The binder, an antibody Fv, covers a polar, highly charged face of a DUF4258 domain-containing protein from Candidatus Hakubella thermalkaliphila. This face brings together a helix end and the turn after it, a separate loop, and the end of a strand.

Target sequence: MEEKVEFTKYVQLQMQEREINHEAVLDTLKSPGQILSGKKERKIAQKKLDRGGQKGLLRVIFEEGACAKVVITVYWTSKIEKYWR

Starting Fv: VH: EVQLQESGPSLVKPSQTLSLTCSVTGDSVTSGYRSWIRKFPGNKLEYMGYIDDKGETLYHPSLKSRISITRDTSKNQYYLQLNSVTTEDTATYYCASRRYGVWGAGTTVTVSS VL: DIVLTQSPATLSVTPGDSVSLSCRASQSISNALHWYQQKSHESPRLLIKYANTLMSGIPSRFSGSGSGTDFTLSINSVETEDFGMYFCQQSYNGLRTFGGGTKLEIK

Computed backbone of the complex, before any changes:
Amino acid sequence: MEEKVEFTKYVQLQMQEREINHEAVLDTLKSPGQILSGKKERKIAQKKLDRGGQKGLLRVIFEEGACAKVVITVYWTSKIEKYWR
Amino acid sequence: EVQLQESGPSLVKPSQTLSLTCSVTGDSVTSGYRSWIRKFPGNKLEYMGYIDDKGETLYHPSLKSRISITRDTSKNQYYLQLNSVTTEDTATYYCASRRYGVWGAGTTVTVSS
Amino acid sequence: DIVLTQSPATLSVTPGDSVSLSCRASQSISNALHWYQQKSHESPRLLIKYANTLMSGIPSRFSGSGSGTDFTLSINSVETEDFGMYFCQQSYNGLRTFGGGTKLEIK
Repeated sequence: MEEKVEFTKYVQLQMQEREINHEAVLDTLKSPGQILSGKKERKIAQKKLDRGGQKGLLRVIFEEGACAKVVITVYWTSKIEKYWR
Repeated sequence: EVQLQESGPSLVKPSQTLSLTCSVTGDSVTSGYRSWIRKFPGNKLEYMGYIDDKGETLYHPSLKSRISITRDTSKNQYYLQLNSVTTEDTATYYCASRRYGVWGAGTTVTVSS
Repeated sequence: DIVLTQSPATLSVTPGDSVSLSCRASQSISNALHWYQQKSHESPRLLIKYANTLMSGIPSRFSGSGSGTDFTLSINSVETEDFGMYFCQQSYNGLRTFGGGTKLEIK
């Protein structure tokens, strides 16, 4: 049984505004390049992902629930060296 | 209600810099991605690039060497600069929100001697 | 780059006809395809987002379908106000690109 991933309405709107598709987020959670600790109880799954011919990093901030990962926010950045460990 | 309005010159000489302003009302310029799009004679549209809510930019590869998109949060505006223009840059320029198709009315810029 | 190919380039019809406009992507873009209408002297207007979601205020005679690489905008019973340019636009994992457009004109 695959672990469930939850997206709130707020996050779905944010993903539409940032034009980040669900497949990219799910892939990053399933096969991250790195997982880092975030603030509070959050984790950050991040993966290198080119966008419009530009190298960058998809960052997925999430919380682990009992039965699901809950996506808190997602964004793409060209600043790989700032975040890549 | 979000509104976008382009302003700037309608005529620019070759080799000069095209500078356009987008004034945003009804929303903060930082509350989403802000885009520049142009429409060439012949009805072809080109997405030029955007500035995101964090101030990072993404540009069309063919323009990357001569385009700059910036913003001023105190004026609630964002800007396009396109360096070294040629007659091939003649187009109608639009500012737009990437979210759900909010576009300005467009401003036609002619690049001519 | 993801290339969007729209066909036909021009579609001449009589009001009351039903029509379909095609947009084909050079690679799969899932459902990240949007349709715009642009009438003369107006800015583009978003009709349909994410392949098949009709925007508020758009007449129900407009509909969208497709996923992956093949997408269709359908207009059931064209009205005189529908003539103009139609563009598809993709937003899959990167910089947006537009199709070349289809001109819908009166026969």

Every structure and binding outcome here comes from computation, and none is measured. Residues are numbered sequentially along each chain, not by an antibody scheme.

At the start, the heavy chain meets the target's Glu17, Arg18, Glu19, Arg51 and the stretch from Tyr75 to Lys79. The light chain meets the target's Gln16, Glu19, Asn21 and Glu23. Each candidate is built on the best design so far, the incumbent, and compared with it.

Grafting light-chain Ser30Tyr onto the starting design leaves its predicted grip on the target about the same. This CDR-L1 position only grazes the target's Glu23, whether it holds serine or tyrosine. The larger ring finds no new contact, and light-chain Tyr92 loses its hydrogen bond to Glu23 at no evident net cost. The starting design remains the incumbent.

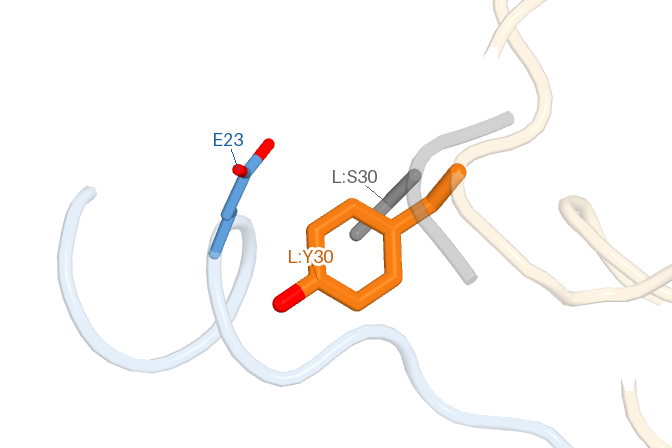
Light-chain Ser30Tyr beside the target's Glu23, with the old side chain in gray, the new one in orange and target residues in blue. The close-ups each come from a single predicted structure, whose polar contacts are dashed; the text follows the consensus of the predictions, so the two can differ.

With light-chain Ser30Asn included, the binder is expected to underperform the incumbent. Asparagine is a little larger than serine and could in principle donate a hydrogen bond to the target's Glu23, but the candidate cannot be placed reliably on the target. Serine's faint contact does not explain this sensitivity, and the substitution is dropped.

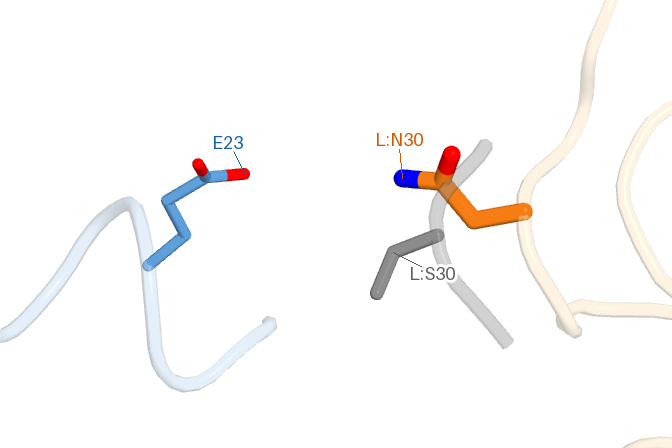
Light-chain Ser30Asn near the target's Glu23.

The complex between the target and the light-chain Asn93Leu variant is predicted to be looser than the incumbent's. Asn93, in CDR-L3, hydrogen-bonds to the target's Asn21, which a leucine side chain cannot do. The variant's binding arrangement is uncertain, so the loss of a polar partner for Asn21 is only a plausible cause. Asparagine stays.

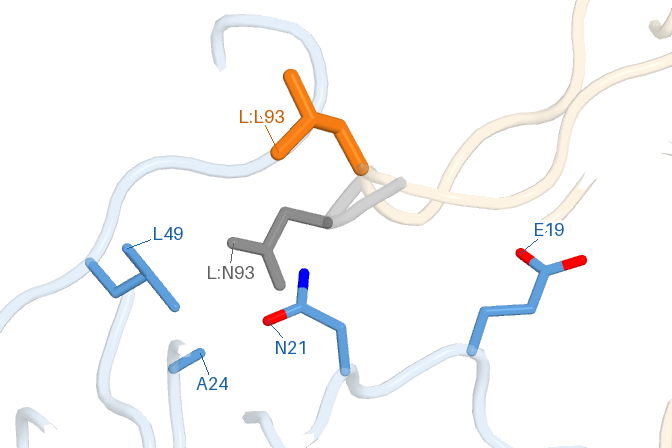
Light-chain Asn93Leu with the target's Glu19, Asn21, Ala24 and Leu49.

If the binder undergoes light-chain Ser30Lys, its complex with the target is expected to form less readily. A positive charge near the target's Glu23 looks attractive on paper, but the model yields no dependable structure in which to see a salt bridge. Serine is kept. With tyrosine tolerated and both asparagine and lysine disfavored, neither size nor charge alone accounts for this position.

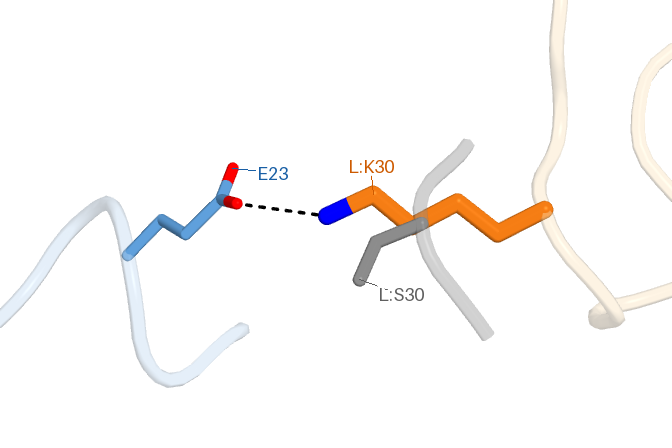
Light-chain Ser30Lys alongside the target's Glu23.

As a result of heavy-chain Asp53Glu, predicted affinity increases greatly. In CDR-H2, Asp53 forms a salt bridge with the target's Arg18. Glutamate keeps the charge and adds one methylene, yet in this model it lacks that bridge and lies near the target's like-charged Glu17. Elsewhere, light-chain Asn93 gains a backbone hydrogen bond to the target's Arg51, and heavy-chain Lys54 no longer rests against the target's Tyr75. The local contacts do not explain the gain, which may come from a small resettling of the whole Fv. This candidate becomes the incumbent.

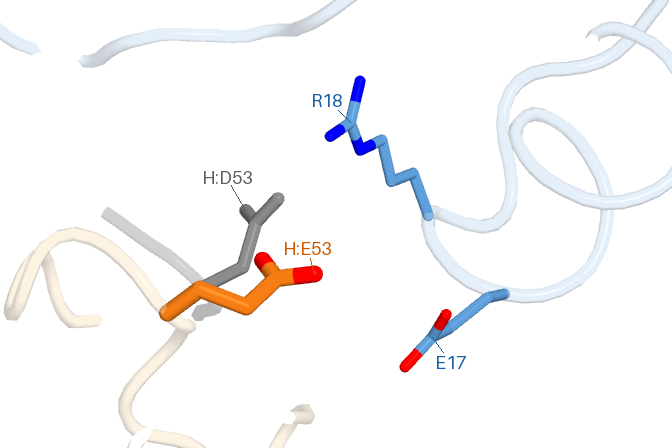
Heavy-chain Asp53Glu with the target's Glu17 and Arg18.

Introducing heavy-chain Tyr50Thr loosens the modelled grip on the target. In the incumbent, this CDR-H2 tyrosine hydrogen-bonds to the target's Arg51. Threonine also has a hydroxyl, but it makes no lasting contact, probably because it is too short. Heavy-chain Arg98 also loses its hydrogen bond to the backbone of the target's Glu17 and its packing against Glu19. A new bond from light-chain Tyr50 to the backbone of the target's Gln16 does not make up the difference, and heavy-chain Tyr50 is retained.

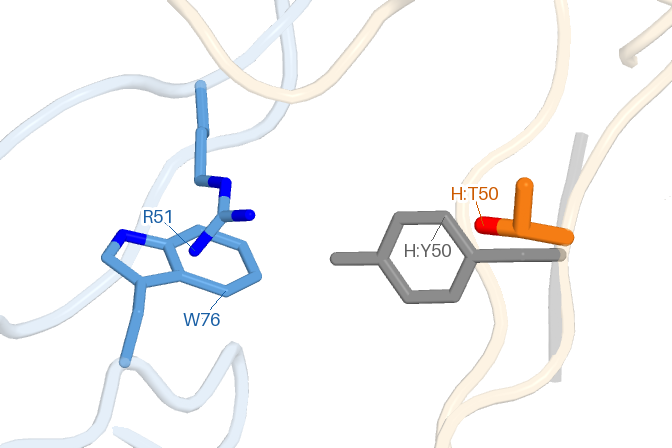
Heavy-chain Tyr50Thr with the target's Arg51 and Trp76.

With heavy-chain Tyr33Phe in place, the binder is predicted to fall short of the incumbent. Either ring lies against the target's Arg18 from CDR-H1, so removing the hydroxyl leaves the direct contact intact. The losses are elsewhere: heavy-chain Tyr50 no longer bonds to the target's Arg51, heavy-chain Arg98 releases the Glu17 backbone, and light-chain Arg96 stops packing against Glu19. Light-chain Tyr50 again picks up the target's Gln16 backbone. The hydroxyl may help organize the surrounding polar network, and tyrosine stays.

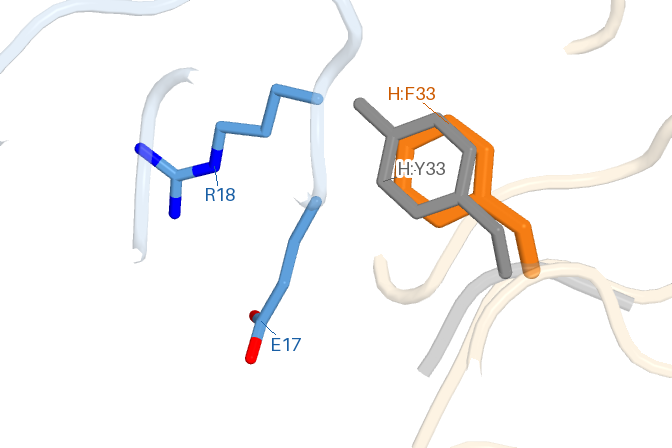
Heavy-chain Tyr33Phe with the target's Glu17 and Arg18.

The variant carrying heavy-chain Glu56Arg and light-chain Tyr92Asp is computed to bind far less tightly than the incumbent. Glu56, in CDR-H2, hydrogen-bonds to the target's Thr77 and the backbone of Ser78, and lies against Thr77 and Lys79. Tyr92, in CDR-L3, rests on the target's Asn21, bonds to it through the backbone and also bonds to Glu23. Arginine would bring positive charge toward Lys79, and aspartate negative charge toward Glu23. Either could be harmful, but the variant has no reliable placement and the effects cannot be separated. Both are discarded.

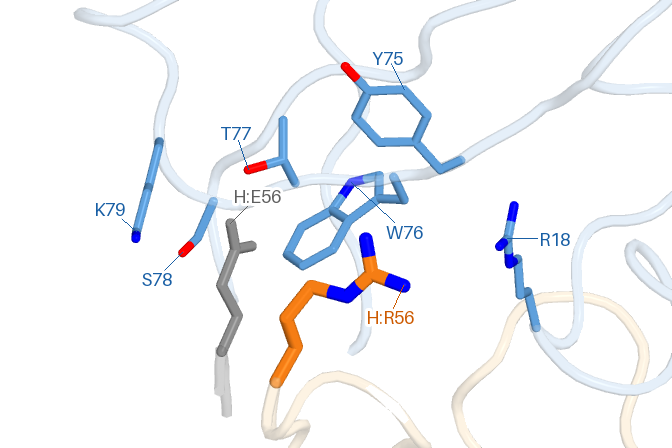
Heavy-chain Glu56Arg with the target's Arg18 and Tyr75 through Lys79.

If the binder takes on heavy-chain Glu56His alone, its complex is expected to form far less readily. Histidine loses glutamate's hydrogen bonds to the target's Thr77 and Ser78 and merely brushes Lys79. The bond from heavy-chain Tyr50 to the target's Arg51 goes too, as does the packing of light-chain Arg96 against Glu19. This isolates position 56 and suggests that a flexible carboxylate, able to accept hydrogen bonds beside a lysine, anchors this edge of the interface. Glutamate is kept.

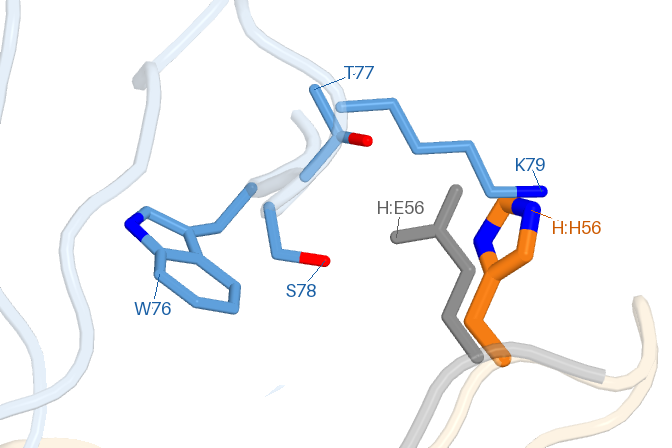
Heavy-chain Glu56His with the target's Trp76, Thr77, Ser78 and Lys79.

As a result of heavy-chain Tyr33Leu and Glu56Lys together, predicted affinity falls sharply. Leucine removes the aromatic face that covers the target's Arg18, while lysine replaces the hydrogen-bond acceptor at Thr77 and Ser78 with a charge matching that of Lys79. No trustworthy complex emerges. The result agrees with the earlier substitutions at both positions, though neither change can be assigned the blame, and the incumbent stands.

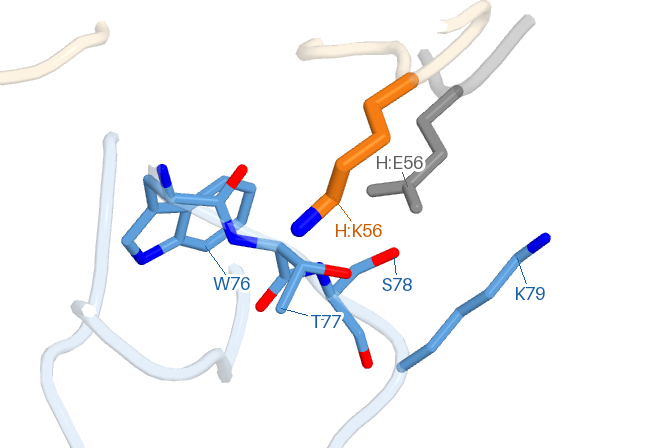
Heavy-chain Glu56Lys, overlaid on the earlier design's pose, with the target's Trp76 through Lys79.

Grafting heavy-chain Arg98Asn onto the incumbent improves its predicted grip. Arg98, in CDR-H3, packs against the target's Glu19, forms a salt bridge with it and hydrogen-bonds to the Glu17 backbone. Asparagine keeps only the backbone bond, while heavy-chain Lys64 gains a hydrogen bond to the target's Gln54. The salt bridge may be dispensable because light-chain Arg96 also pairs with Glu19. A neutral residue could also ease the crowding of positive charge, since Arg98 lies close to the target's Arg51 in the starting model. The candidate becomes the incumbent.

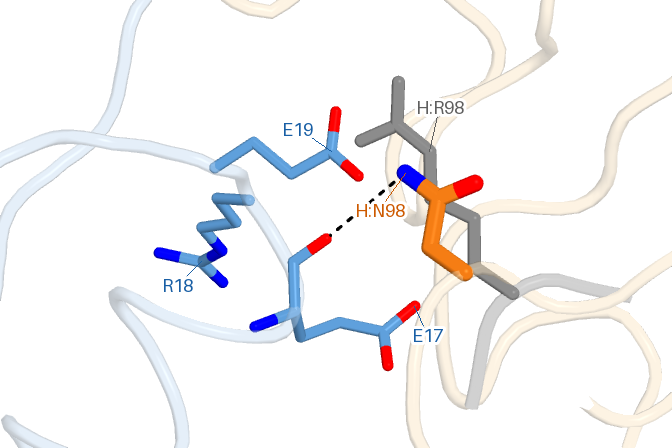
Heavy-chain Arg98Asn with the target's Glu17, Arg18 and Glu19.

With light-chain Tyr50Leu and Tyr92Gln both included, the binder is expected to underperform the incumbent. Tyr50, in CDR-L2, lies against the target's Gln16, whereas leucine makes no consistent contact. Glutamine at position 92 still hydrogen-bonds to the target's Asn21, but lacks tyrosine's packing there and its bond to Glu23. Broad rings seem to cover these polar side chains better, although the share of each substitution is unknown. Neither is carried forward.

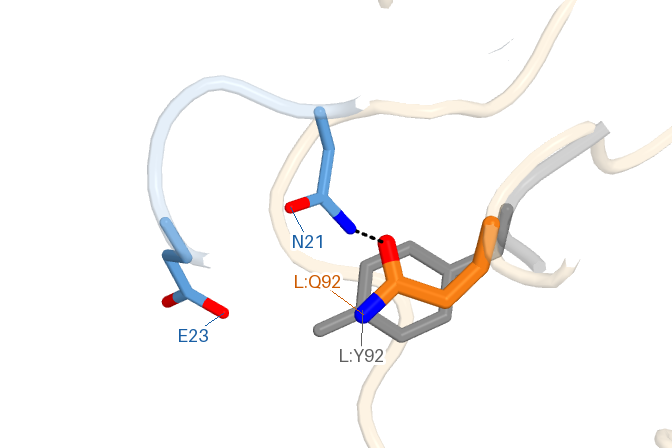
Light-chain Tyr92Gln with the target's Asn21 and Glu23.

The variant with heavy-chain Ser31Asn and Arg34Trp is predicted to bind more tightly than the incumbent. Neither CDR-H1 position holds a steady contact with the target, before or after. Instead, other heavy-chain residues shift: Tyr33 gains a hydrogen bond to the backbone of the target's Arg18, Glu56 bonds to the Ser78 backbone, and the backbone of Thr57 bonds to Gln54. Heavy-chain Tyr33 and Asn98 give up their bonds to the target's Glu17, and Lys64 its bond to Gln54. The effect appears indirect, perhaps through better support of the loops, and cannot be credited to either substitution alone. Both enter the incumbent.

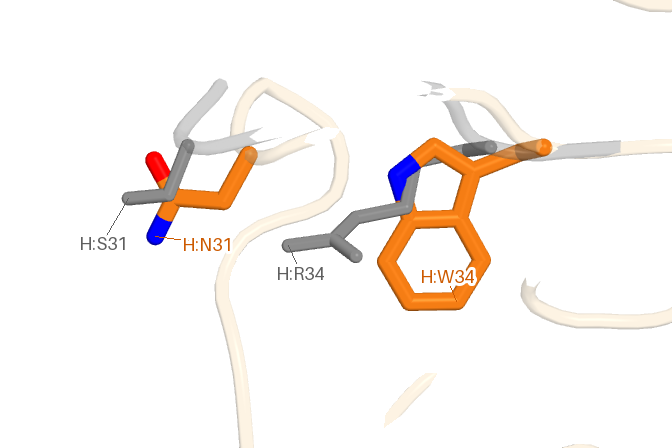
Heavy-chain Ser31Asn and Arg34Trp, with no target residue near enough to be drawn.

If the binder undergoes heavy-chain Asn98Leu and light-chain Ser91Gln, its complex is expected to form much less readily. Both positions face the target's Glu19: Asn98 now hydrogen-bonds to it, and Ser91 packs against it from CDR-L3. Leucine offers the carboxylate no partner, and glutamine may be too large for the space. These explanations remain tentative because the paired variant settles into no dependable arrangement. The incumbent is unchanged.

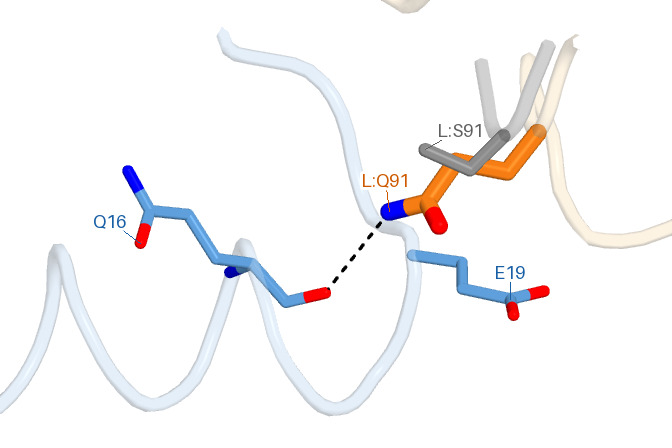
Light-chain Ser91Gln with the target's Gln16 and Glu19.

As a result of light-chain Tyr50Pro, computed affinity drops steeply. Tyrosine rests against the target's Gln16, which proline scarcely reaches. The disturbance spreads: heavy-chain Asn98 loses its hydrogen bond to the target's Glu19, light-chain Tyr92 loses its bonds to Asn21, and light-chain Arg96 comes close to the target's like-charged Arg51. As with leucine, the missing ring probably matters, and proline may also distort CDR-L2. Tyrosine is retained.

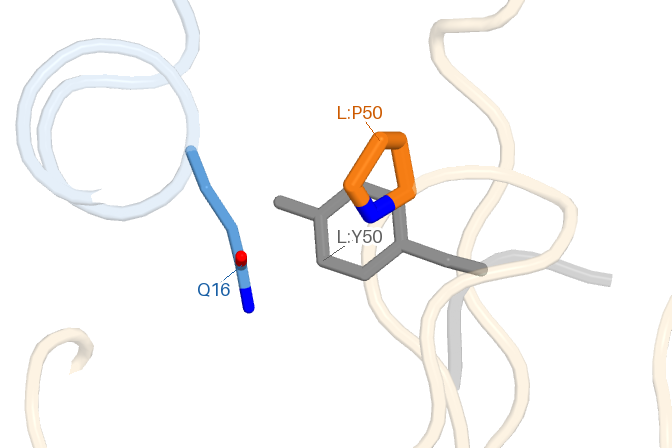
Light-chain Tyr50Pro next to the target's Gln16.

The best design overall carries heavy-chain Ser31Asn, Arg34Trp, Asp53Glu and Arg98Asn, with the light chain unchanged. It is predicted to bind far better than the start, and its interface is modelled with confidence. In this model, heavy-chain Glu53 does form a salt bridge with the target's Arg18.

Final Fv: VH: EVQLQESGPSLVKPSQTLSLTCSVTGDSVTNGYWSWIRKFPGNKLEYMGYIDEKGETLYHPSLKSRISITRDTSKNQYYLQLNSVTTEDTATYYCASNRYGVWGAGTTVTVSS VL: DIVLTQSPATLSVTPGDSVSLSCRASQSISNALHWYQQKSHESPRLLIKYANTLMSGIPSRFSGSGSGTDFTLSINSVETEDFGMYFCQQSYNGLRTFGGGTKLEIK

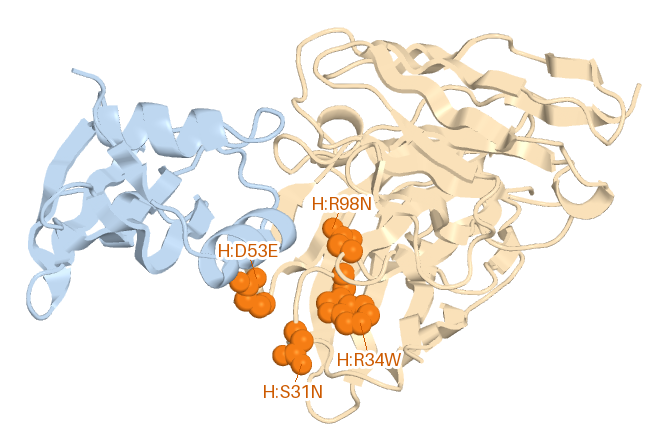
The whole final complex, with the target in pale blue, the binder in pale orange and side chains that differ from the start as orange spheres.

The predictions favor a binder that meets this target with well-placed polar groups and tyrosine rings. On the heavy chain, they favor Glu56 at the target's Thr77 to Lys79, Tyr33 and Glu53 at Arg18, and Tyr50 reaching Arg51. The target's Glu19 is best served by neutral, polar heavy-chain Asn98, alongside light-chain Arg96 and the small light-chain Ser91. On the light chain, they also favor Tyr50 against the target's Gln16, Tyr92 across Asn21 and Glu23, and a polar Asn93. Heavy-chain Asn31 and Trp34 help as a pair from outside the contact surface. The changes to avoid are histidine or, apparently, a positive charge at heavy-chain 56, replacement of the interface tyrosines, leucine in place of hydrogen-bonding side chains, and asparagine or lysine at light-chain 30.